# Mutating a helical minibinder against a DUF2383 protein

Target, a DUF2383 domain-containing protein from Gammaproteobacteria: MSETACFLHDLIQISRDGTEFYEEAARTVSDKKLSRVFTDMAKAKTTLADNLLVELKPGTKPGAKSIDLVSDVVQTYAGIGRGFKAVNSAHITAMEQSETQIQGSLQKVVMDRDNSFVIRVLAKQYVHTAENLKAELRSRKRSLA

Starting minibinder, 82 residues: DEERKKIIRELIEDAKELLGDEVKEFRKFKIKILKAMKKKDDGDDDDDEEVEELMDEAESYREDFREAYEFLKKLKEELEEA

The predicted pose of the binder on its target:
Amino acid sequence: MSETACFLHDLIQISRDGTEFYEEAARTVSDKKLSRVFTDMAKAKTTLADNLLVELKPGTKPGAKSIDLVSDVVQTYAGIGRGFKAVNSAHITAMEQSETQIQGSLQKVVMDRDNSFVIRVLAKQYVHTAENLKAELRSRKRSLA
Amino acid sequence: DEERKKIIRELIEDAKELLGDEVKEFRKFKIKILKAMKKKDDGDDDDDEEVEELMDEAESYREDFREAYEFLKKLKEELEEA
């Protein structure tokens, strides 16, 4: 299995983990504007995961892990935990950091021509969407302070 | 609806931008092929592998261009239907 194919499987897994995380956050947080941002994060991640999976070859195994990125993102979500009743600015900062890591990985997908043109466009679109959502997170963080 | 149209338009713009970048890289790449073929004509056998690798990569670019045009066509059709 090529390094690129393993990496795309990891991105799908990370996106699905993020969907679950942000859906729970959206359901629990009382701030309606923050709930909407979390919902949009979950939607963006679901869209990316589903679209990447469709573009990968049949028989490619989902869930095969590349080691460091998956672990780092999962640990970040676990570190934020399930206490979304009182989302604070440290929680938002950790979310921003996680998204920055994911965006860096997706930029590698965009630049790597071993990936299909369609996969690279999908990665590029997510990066653009995630930057907008990160800006919304940052704005909400200021309101918490 | 309008959200689907916005998403499709953004995909079209992202695809056009990526394709434009690849065309620029391919132009630089064609210059490399021309230079490598010139060195081969001077009788340096080590350059045969270089030319072959460059030609394989050129085919990879052509495949990308084909995929890009097909994807853009599909997106434009979806935009008209949305």
């Amino acid at each position: 299995m090529s390094e690129t194919a393993c990496f795309l499987h990891d991105l799908i897994q990370i996106s699905r983990d993020g969907t679950e995380f942000y859906e729970e956050a959206a359901r629990t947080v009382s701030d309606k504007k923050l709930s909407r941002v979390f919902t949009d994060m979950a939607k963006a991640k679901t869209t990316l995961a589903d679209n990447l999976l469709v573009e990968l070859k049949p028989g490619t195994k989902p869930g095969a892990k590349s080691i460091d990125l998956v672990s780092d993102v999962v640990q970040t979500y676990a570190g934020i935990g399930r206490g979304f009743k009182a989302v604070n600015s440290a929680h938002i900062t950790a979310m921003e950091q996680s998204e920055t890591q994911i965006q860096g990985s997706l930029q590698k997908v965009v630049m790597d021509r071993d990936n299909s043109f369609v996969i690279r466009v999908l990665a590029k679109q997510y990066v653009h969407t995630a930057e907008n959502l990160k800006a919304e997170l940052r704005s909400r963080k200021r309101s918490l302070a | 609806d309008e959200e689907r149209k916005k998403i499709i338009r953004e995909l079209i713009e992202d695809a056009k931008e990526l394709l434009g970048d690849e065309v620029k890289e391919f132009r630089k790449f064609k210059i490399k092929i021309l230079k490598a073929m010139k060195k081969k004509d001077d009788g340096d056998d080590d350059d045969d592998e270089e030319v072959e690798e460059l030609m394989d990569e050129a085919e990879s670019y052509r495949e990308d261009f084909r995929e890009a045009y097909e994807f853009l066509k599909k997106l434009k059709e979806e935009l008209e239907e949305a």

The target site centres on a hydrophobic patch of Phe117, Val118 and Val121. Arg113 and Arg120 form a basic edge, and Lys124, Gln125 and His128 make a polar rim further along the helix. The binder covers the site with two helices. All structures and binding outcomes here are computed, and none has been measured at the bench.

## The Phe117 patch and its surroundings

The first mutant is L19M, at a leucine in binder helix 1 that rests against target Phe117. It is expected to bind about as well as the starting design, which remains the running best. Met19 touches the same ring, so one flexible hydrophobic side chain appears to stand in for the other.

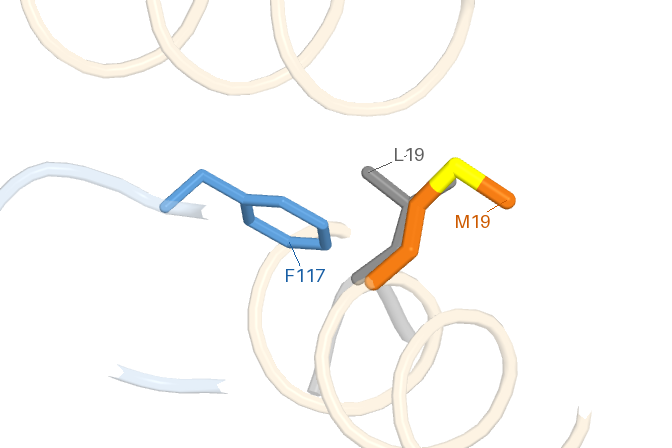
L19M beside target Phe117, with the old side chain in gray, the new one in orange and the target in blue. Throughout, dashed lines are the polar contacts of just the one model drawn; the text follows the consensus of the predictions, so the two can differ.

Next comes A15M+L19F+E57Q+D64Y. Binder Ala15 sits against target Phe117 and Val121, and Leu19 against Phe117. On binder helix 2, Glu57 grazes target Arg113, while Asp64 forms salt bridges with Arg113 and Arg120. The mutant is expected to be a much weaker binder and is dropped. It cannot be placed reliably on the target. Crowding around Phe117 and lost charge pairing are both plausible causes.

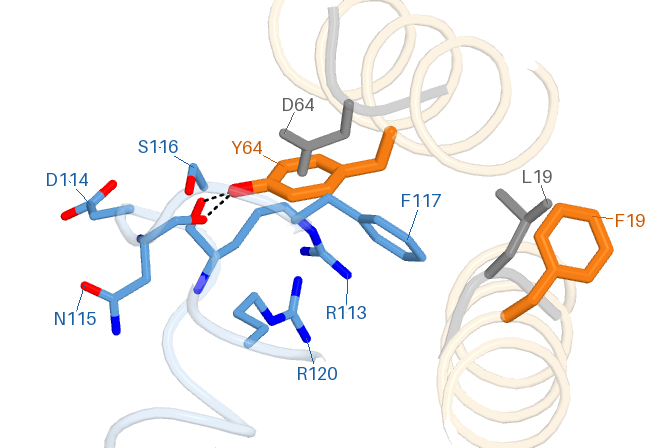
D64Y and L19F near target Arg113, Phe117 and Arg120.

In E17D+D64N+A68P+F71M, binder Asp64 changes again, along with Glu17, which pairs with target Lys124, Ala68, which meets target Phe117, and Phe71, which covers target Val118 and Val121. A much weaker binder is expected, so the running best stands. Pro68 and Met71 still reach the patch, but Asp17 touches Lys124 without a salt bridge and Asn64 has no lasting contact. Binder Leu19 also leaves Phe117, and Ser60 loses its hydrogen bonds to target Arg113. The missing ion pairs and a proline within helix 2 may both contribute.

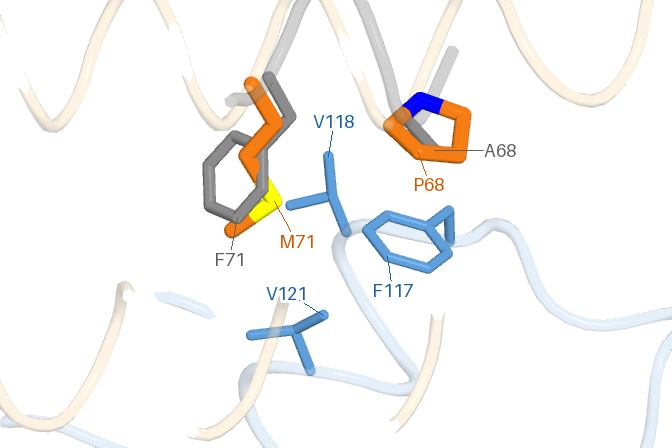
F71M and A68P with target Phe117, Val118 and Val121.

D14S+L19M+E22P+D64N alters binder Asp14, which touches target Gln125 and hydrogen-bonds to His128, and Leu19 on target Phe117. It also replaces Glu22 and Asp64, each paired with both target arginines. This mutant is expected to bind far more weakly and is discarded. Ser14 lies against target Lys124 and Gln125, and Met19 keeps its contact, but neither Pro22 nor Asn64 holds the arginines. Binder Ser60 and Tyr61 lose Arg113 too. Release of the basic edge is a likely cause, though proline may also distort helix 1.

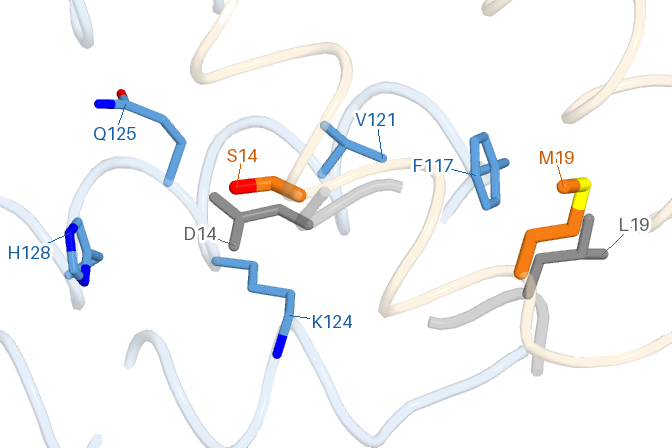
D14S and L19M with target Phe117, Lys124, Gln125 and His128.

E67Y replaces a helix 2 glutamate that lies along target Ser116, Phe117 and Val118 and hydrogen-bonds to the backbone of the last two. The result is expected to be a weaker binder and is not kept. Tyr67 finds no stable contact. A carboxylate suits the exposed backbone NH groups at the start of a helix, and a bulky phenol probably cannot take over that role.

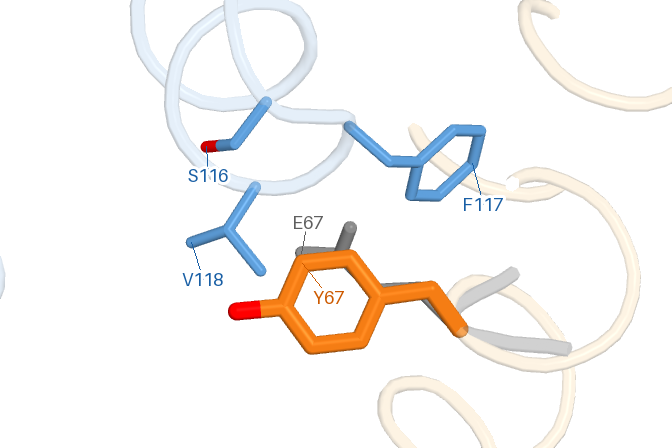
E67Y beside target Ser116, Phe117 and Val118.

L18A shortens a helix 1 leucine that spans target Phe117, Arg120 and Val121. Weaker binding is expected, and the leucine stays. Ala18 reaches only Phe117, and binder Glu67 slips off target Ser116. The position seems to need enough hydrophobic bulk to fill the space between the helices.

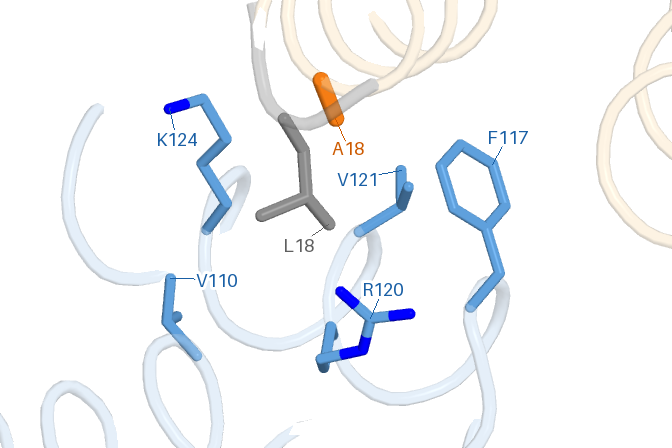
L18A facing target Phe117, Arg120 and Val121.

F71Y adds a hydroxyl to the helix 2 ring over target Val118 and Val121. This mutant is expected to be a stronger binder and becomes the running best. Tyr71 covers the same valines, while binder Glu10 gains a hydrogen bond to target Gln125 elsewhere. Tyrosine may suit a partly exposed edge of the patch, but its own contacts do not explain the gain.

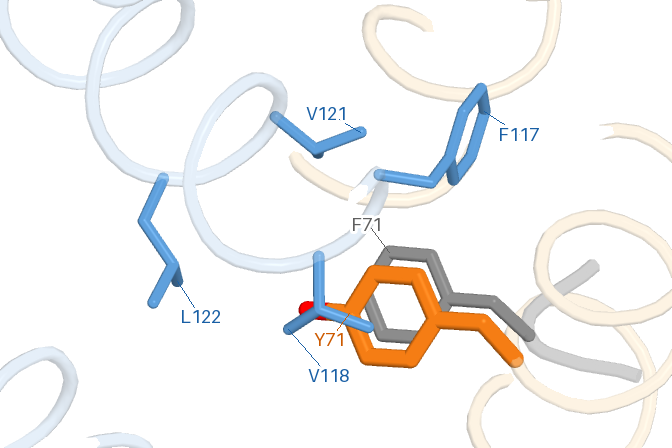
F71Y with target Phe117, Val118, Val121 and Leu122.

## The polar rim and the basic edge

On the F71Y background, A15S+E17D+Y61L+E67D changes binder Ala15 on the hydrophobic patch, Glu17 at target Lys124, Tyr61 against target Arg113, and Glu67 at the target backbone. It is expected to be a weaker binder and is set aside. Ser15 and Leu61 keep their partners, but Asp17 only brushes Lys124, and Asp67 loses the backbone hydrogen bonds. Binder Glu22 also loses its salt bridge to Arg113. Aspartate has glutamate's charge with one methylene less, so reach may be the problem.

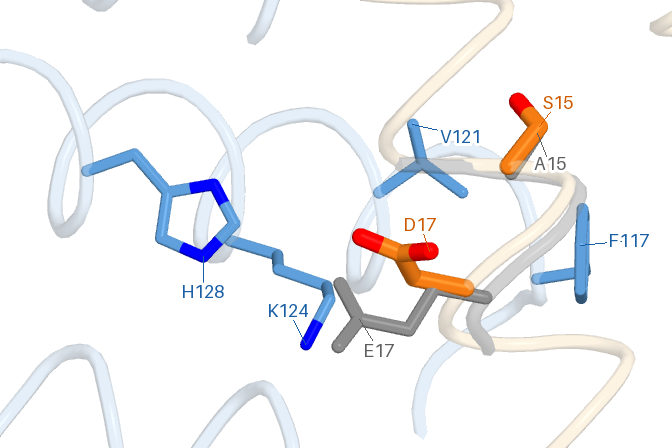
A15S and E17D with target Phe117, Val121 and Lys124.

E10S+D14N+E17K+A68Y replaces the binder's acids along the target rim: Glu10 at Gln125, Asp14 at Lys124, Gln125 and His128, and Glu17 at Lys124. It also enlarges Ala68 beside target Phe117. The expectation is a much weaker binder, leaving the running best unchanged. No dependable binding arrangement emerges. Lys17 could repel Lys124, and Tyr68 could collide with Phe117.

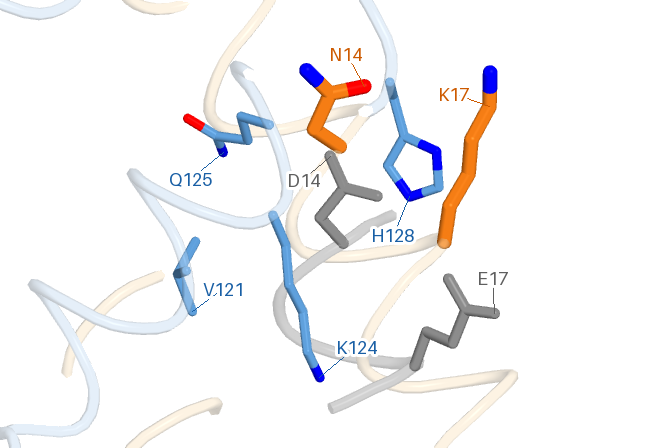
D14N and E17K near target Lys124, Gln125 and His128.

E10S alone changes the helix 1 glutamate hydrogen-bonded to target Gln125. Expected binding is essentially unchanged, and the mutant is not adopted. Ser10 hardly reaches Gln125, which suggests that the glutamate's hydrogen bond is worth little and is unlikely to explain the F71Y gain.

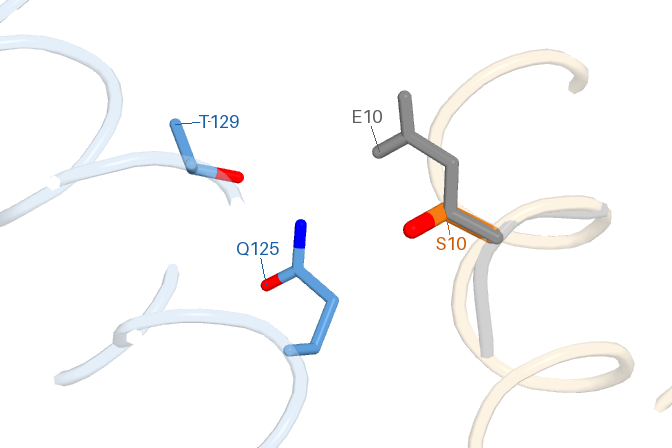
E10S beside target Gln125 and Thr129.

E63R reverses the charge of a helix 2 residue with no persistent target contact. It is expected to be a comparable binder, so Glu63 stays. Arg63 does not engage the target either, which probably explains the tolerance.

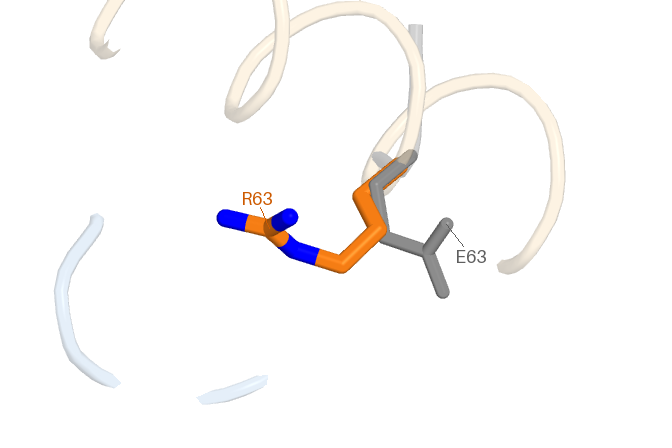
E63R on the binder, with no target residue close enough to draw.

A15T puts a small branched side chain where binder Ala15 meets target Phe117 and Val121. Binding is expected to be about level with the running best, which is retained. Thr15 touches the same pair. Binder Glu22 and Asp64 now meet Phe117 as Leu19 leaves it, and Glu3 reaches target Lys43. The interface apparently absorbs a little extra volume by rearranging.

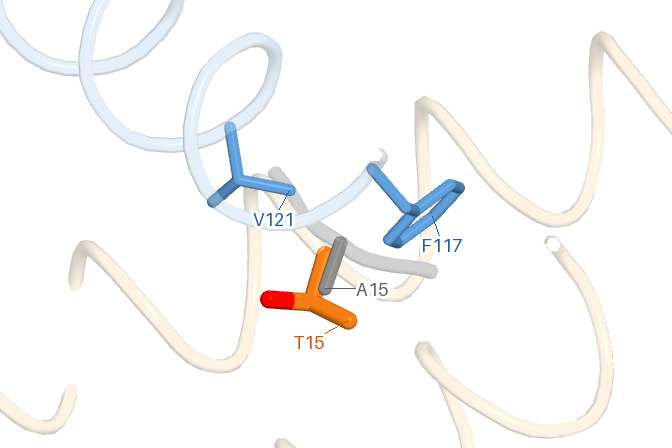
A15T against target Phe117 and Val121.

E22N removes the charge of the helix 1 glutamate that bridges target Arg113 and Arg120. A weaker binder is expected, and Glu22 is kept. Asn22 hydrogen-bonds to Arg120, but the salt bridges are gone. A shorter, neutral amide seems a poor substitute for an acid between these positive groups.

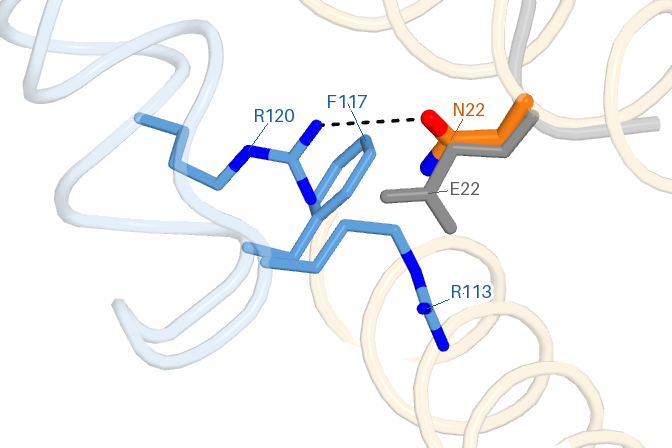
E22N with target Arg113, Phe117 and Arg120.

I7Y+E10S+D14Q+D42G lies entirely in binder helix 1. Ile7 touches target Thr47, Glu10 bonds to target Gln125, Asp14 meets target Lys124, Gln125 and His128, and Asp42 has no regular partner on the target. The mutant is expected to be a stronger binder, and all four mutations join F71Y in the running best.

Tyr7 spans Thr47 and Gln125 and hydrogen-bonds to target Asn51. Ser10 now bonds to Gln125, while Gln14 bonds to Lys124 and lies along the rim. Binder Leu18 also reaches Lys124, and Gly42 stays out of the interface. Longer side chains that can both pack and hydrogen-bond may cover this polar surface better. E10S alone makes no evident difference, but the other mutations are not isolated, so the credit belongs to the set.

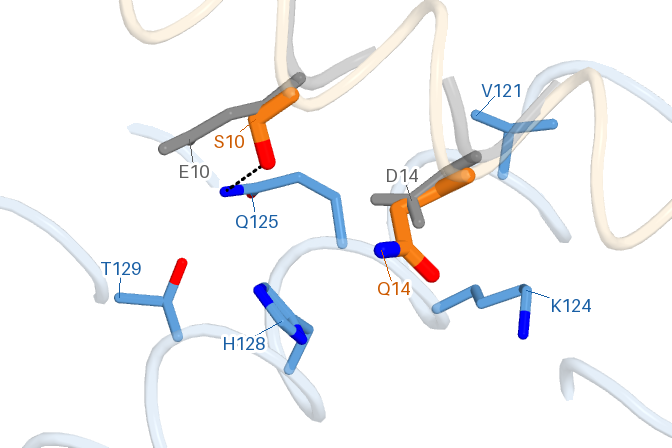
D14Q and E10S with target Lys124, Gln125 and His128.

## The alanines facing Phe117

A15F+E17R+E22D+A68N changes both binder alanines that touch target Phe117, together with Glu17 at target Lys124 and Glu22 at the target arginines. Against the running best, it is expected to be a far weaker binder and is dropped. Its position on the target is uncertain. Phe15 and Asn68 may overfill the centre, while Arg17 puts a positive charge opposite a lysine.

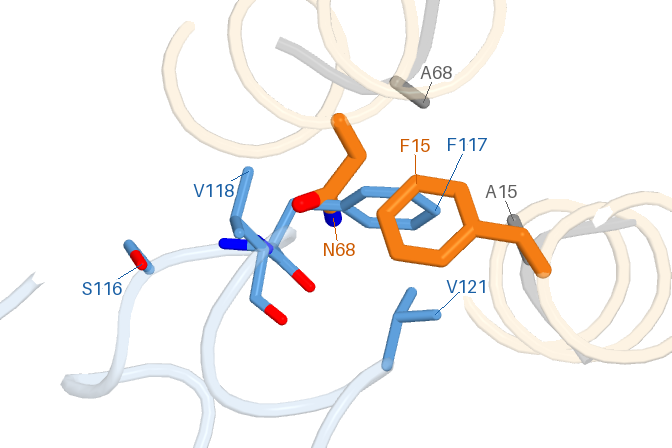
A15F and A68N overlaid on the earlier design's pose, with target Ser116, Phe117, Val118 and Val121.

A15F+Y61D+A68L+Y71N alters the same alanines, plus binder Tyr61 on target Arg113 and Tyr71 on target Phe117, Val118 and Val121. Much weaker binding is expected, and the running best holds. The modelled complex is too uncertain to read contacts from. Added bulk at the centre and the loss of aromatic cover around it are possible reasons.

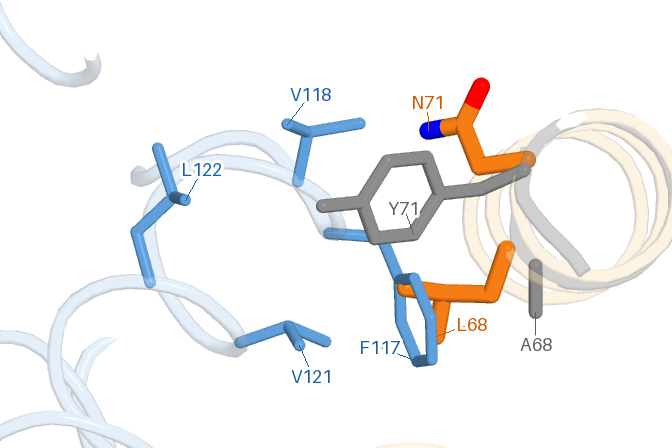
Y71N and A68L overlaid on the earlier design's pose, with target Phe117, Val118, Val121 and Leu122.

## The whole interface

The best design overall carries I7Y+E10S+D14Q+D42G+F71Y. It is expected to be a stronger binder than the start, and its interface is predicted with confidence.

Final sequence: DEERKKYIRSLIEQAKELLGDEVKEFRKFKIKILKAMKKKDGGDDDDDEEVEELMDEAESYREDFREAYEYLKKLKEELEEA

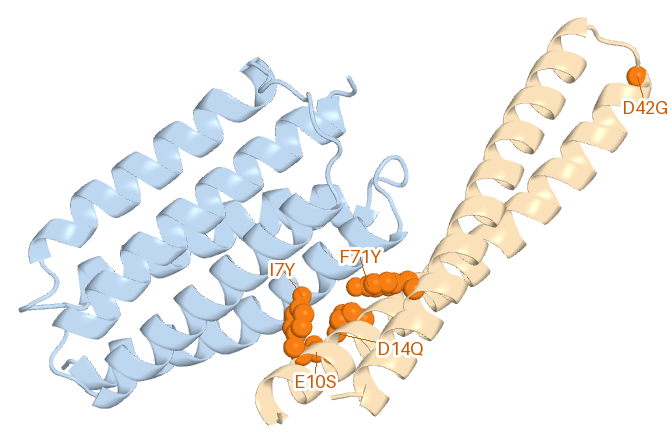
The final complex, with the target in pale blue, the binder in pale orange and the side chains that differ from the start as orange spheres.

The predictions favor a close hydrophobic fit around target Phe117, Val118 and Val121. On the binder, that means leucine's bulk at 18, leucine or methionine at 19, and tyrosine over phenylalanine at 71. Positions 15 and 68 appear best kept small. Threonine is tolerated at 15, while the evidence against larger residues at either position comes only from combined mutations.

Around the patch, the predictions favor acids with enough reach. Single mutations support binder Glu22 at target Arg113 and Arg120, and Glu67 at the backbone of target Phe117. Combined mutations suggest keeping Asp64 at the arginines and Glu17 at target Lys124. Toward target Asn51, Gln125 and His128, binder Tyr7, Ser10 and Gln14 are favored as part of one set.

The changes to avoid are trimming binder Leu18 and giving up Glu22 or Glu67. With less certainty, the predictions also disfavor bulky side chains at 15 and 68, positive charges opposite target Lys124, and prolines in the binding helices.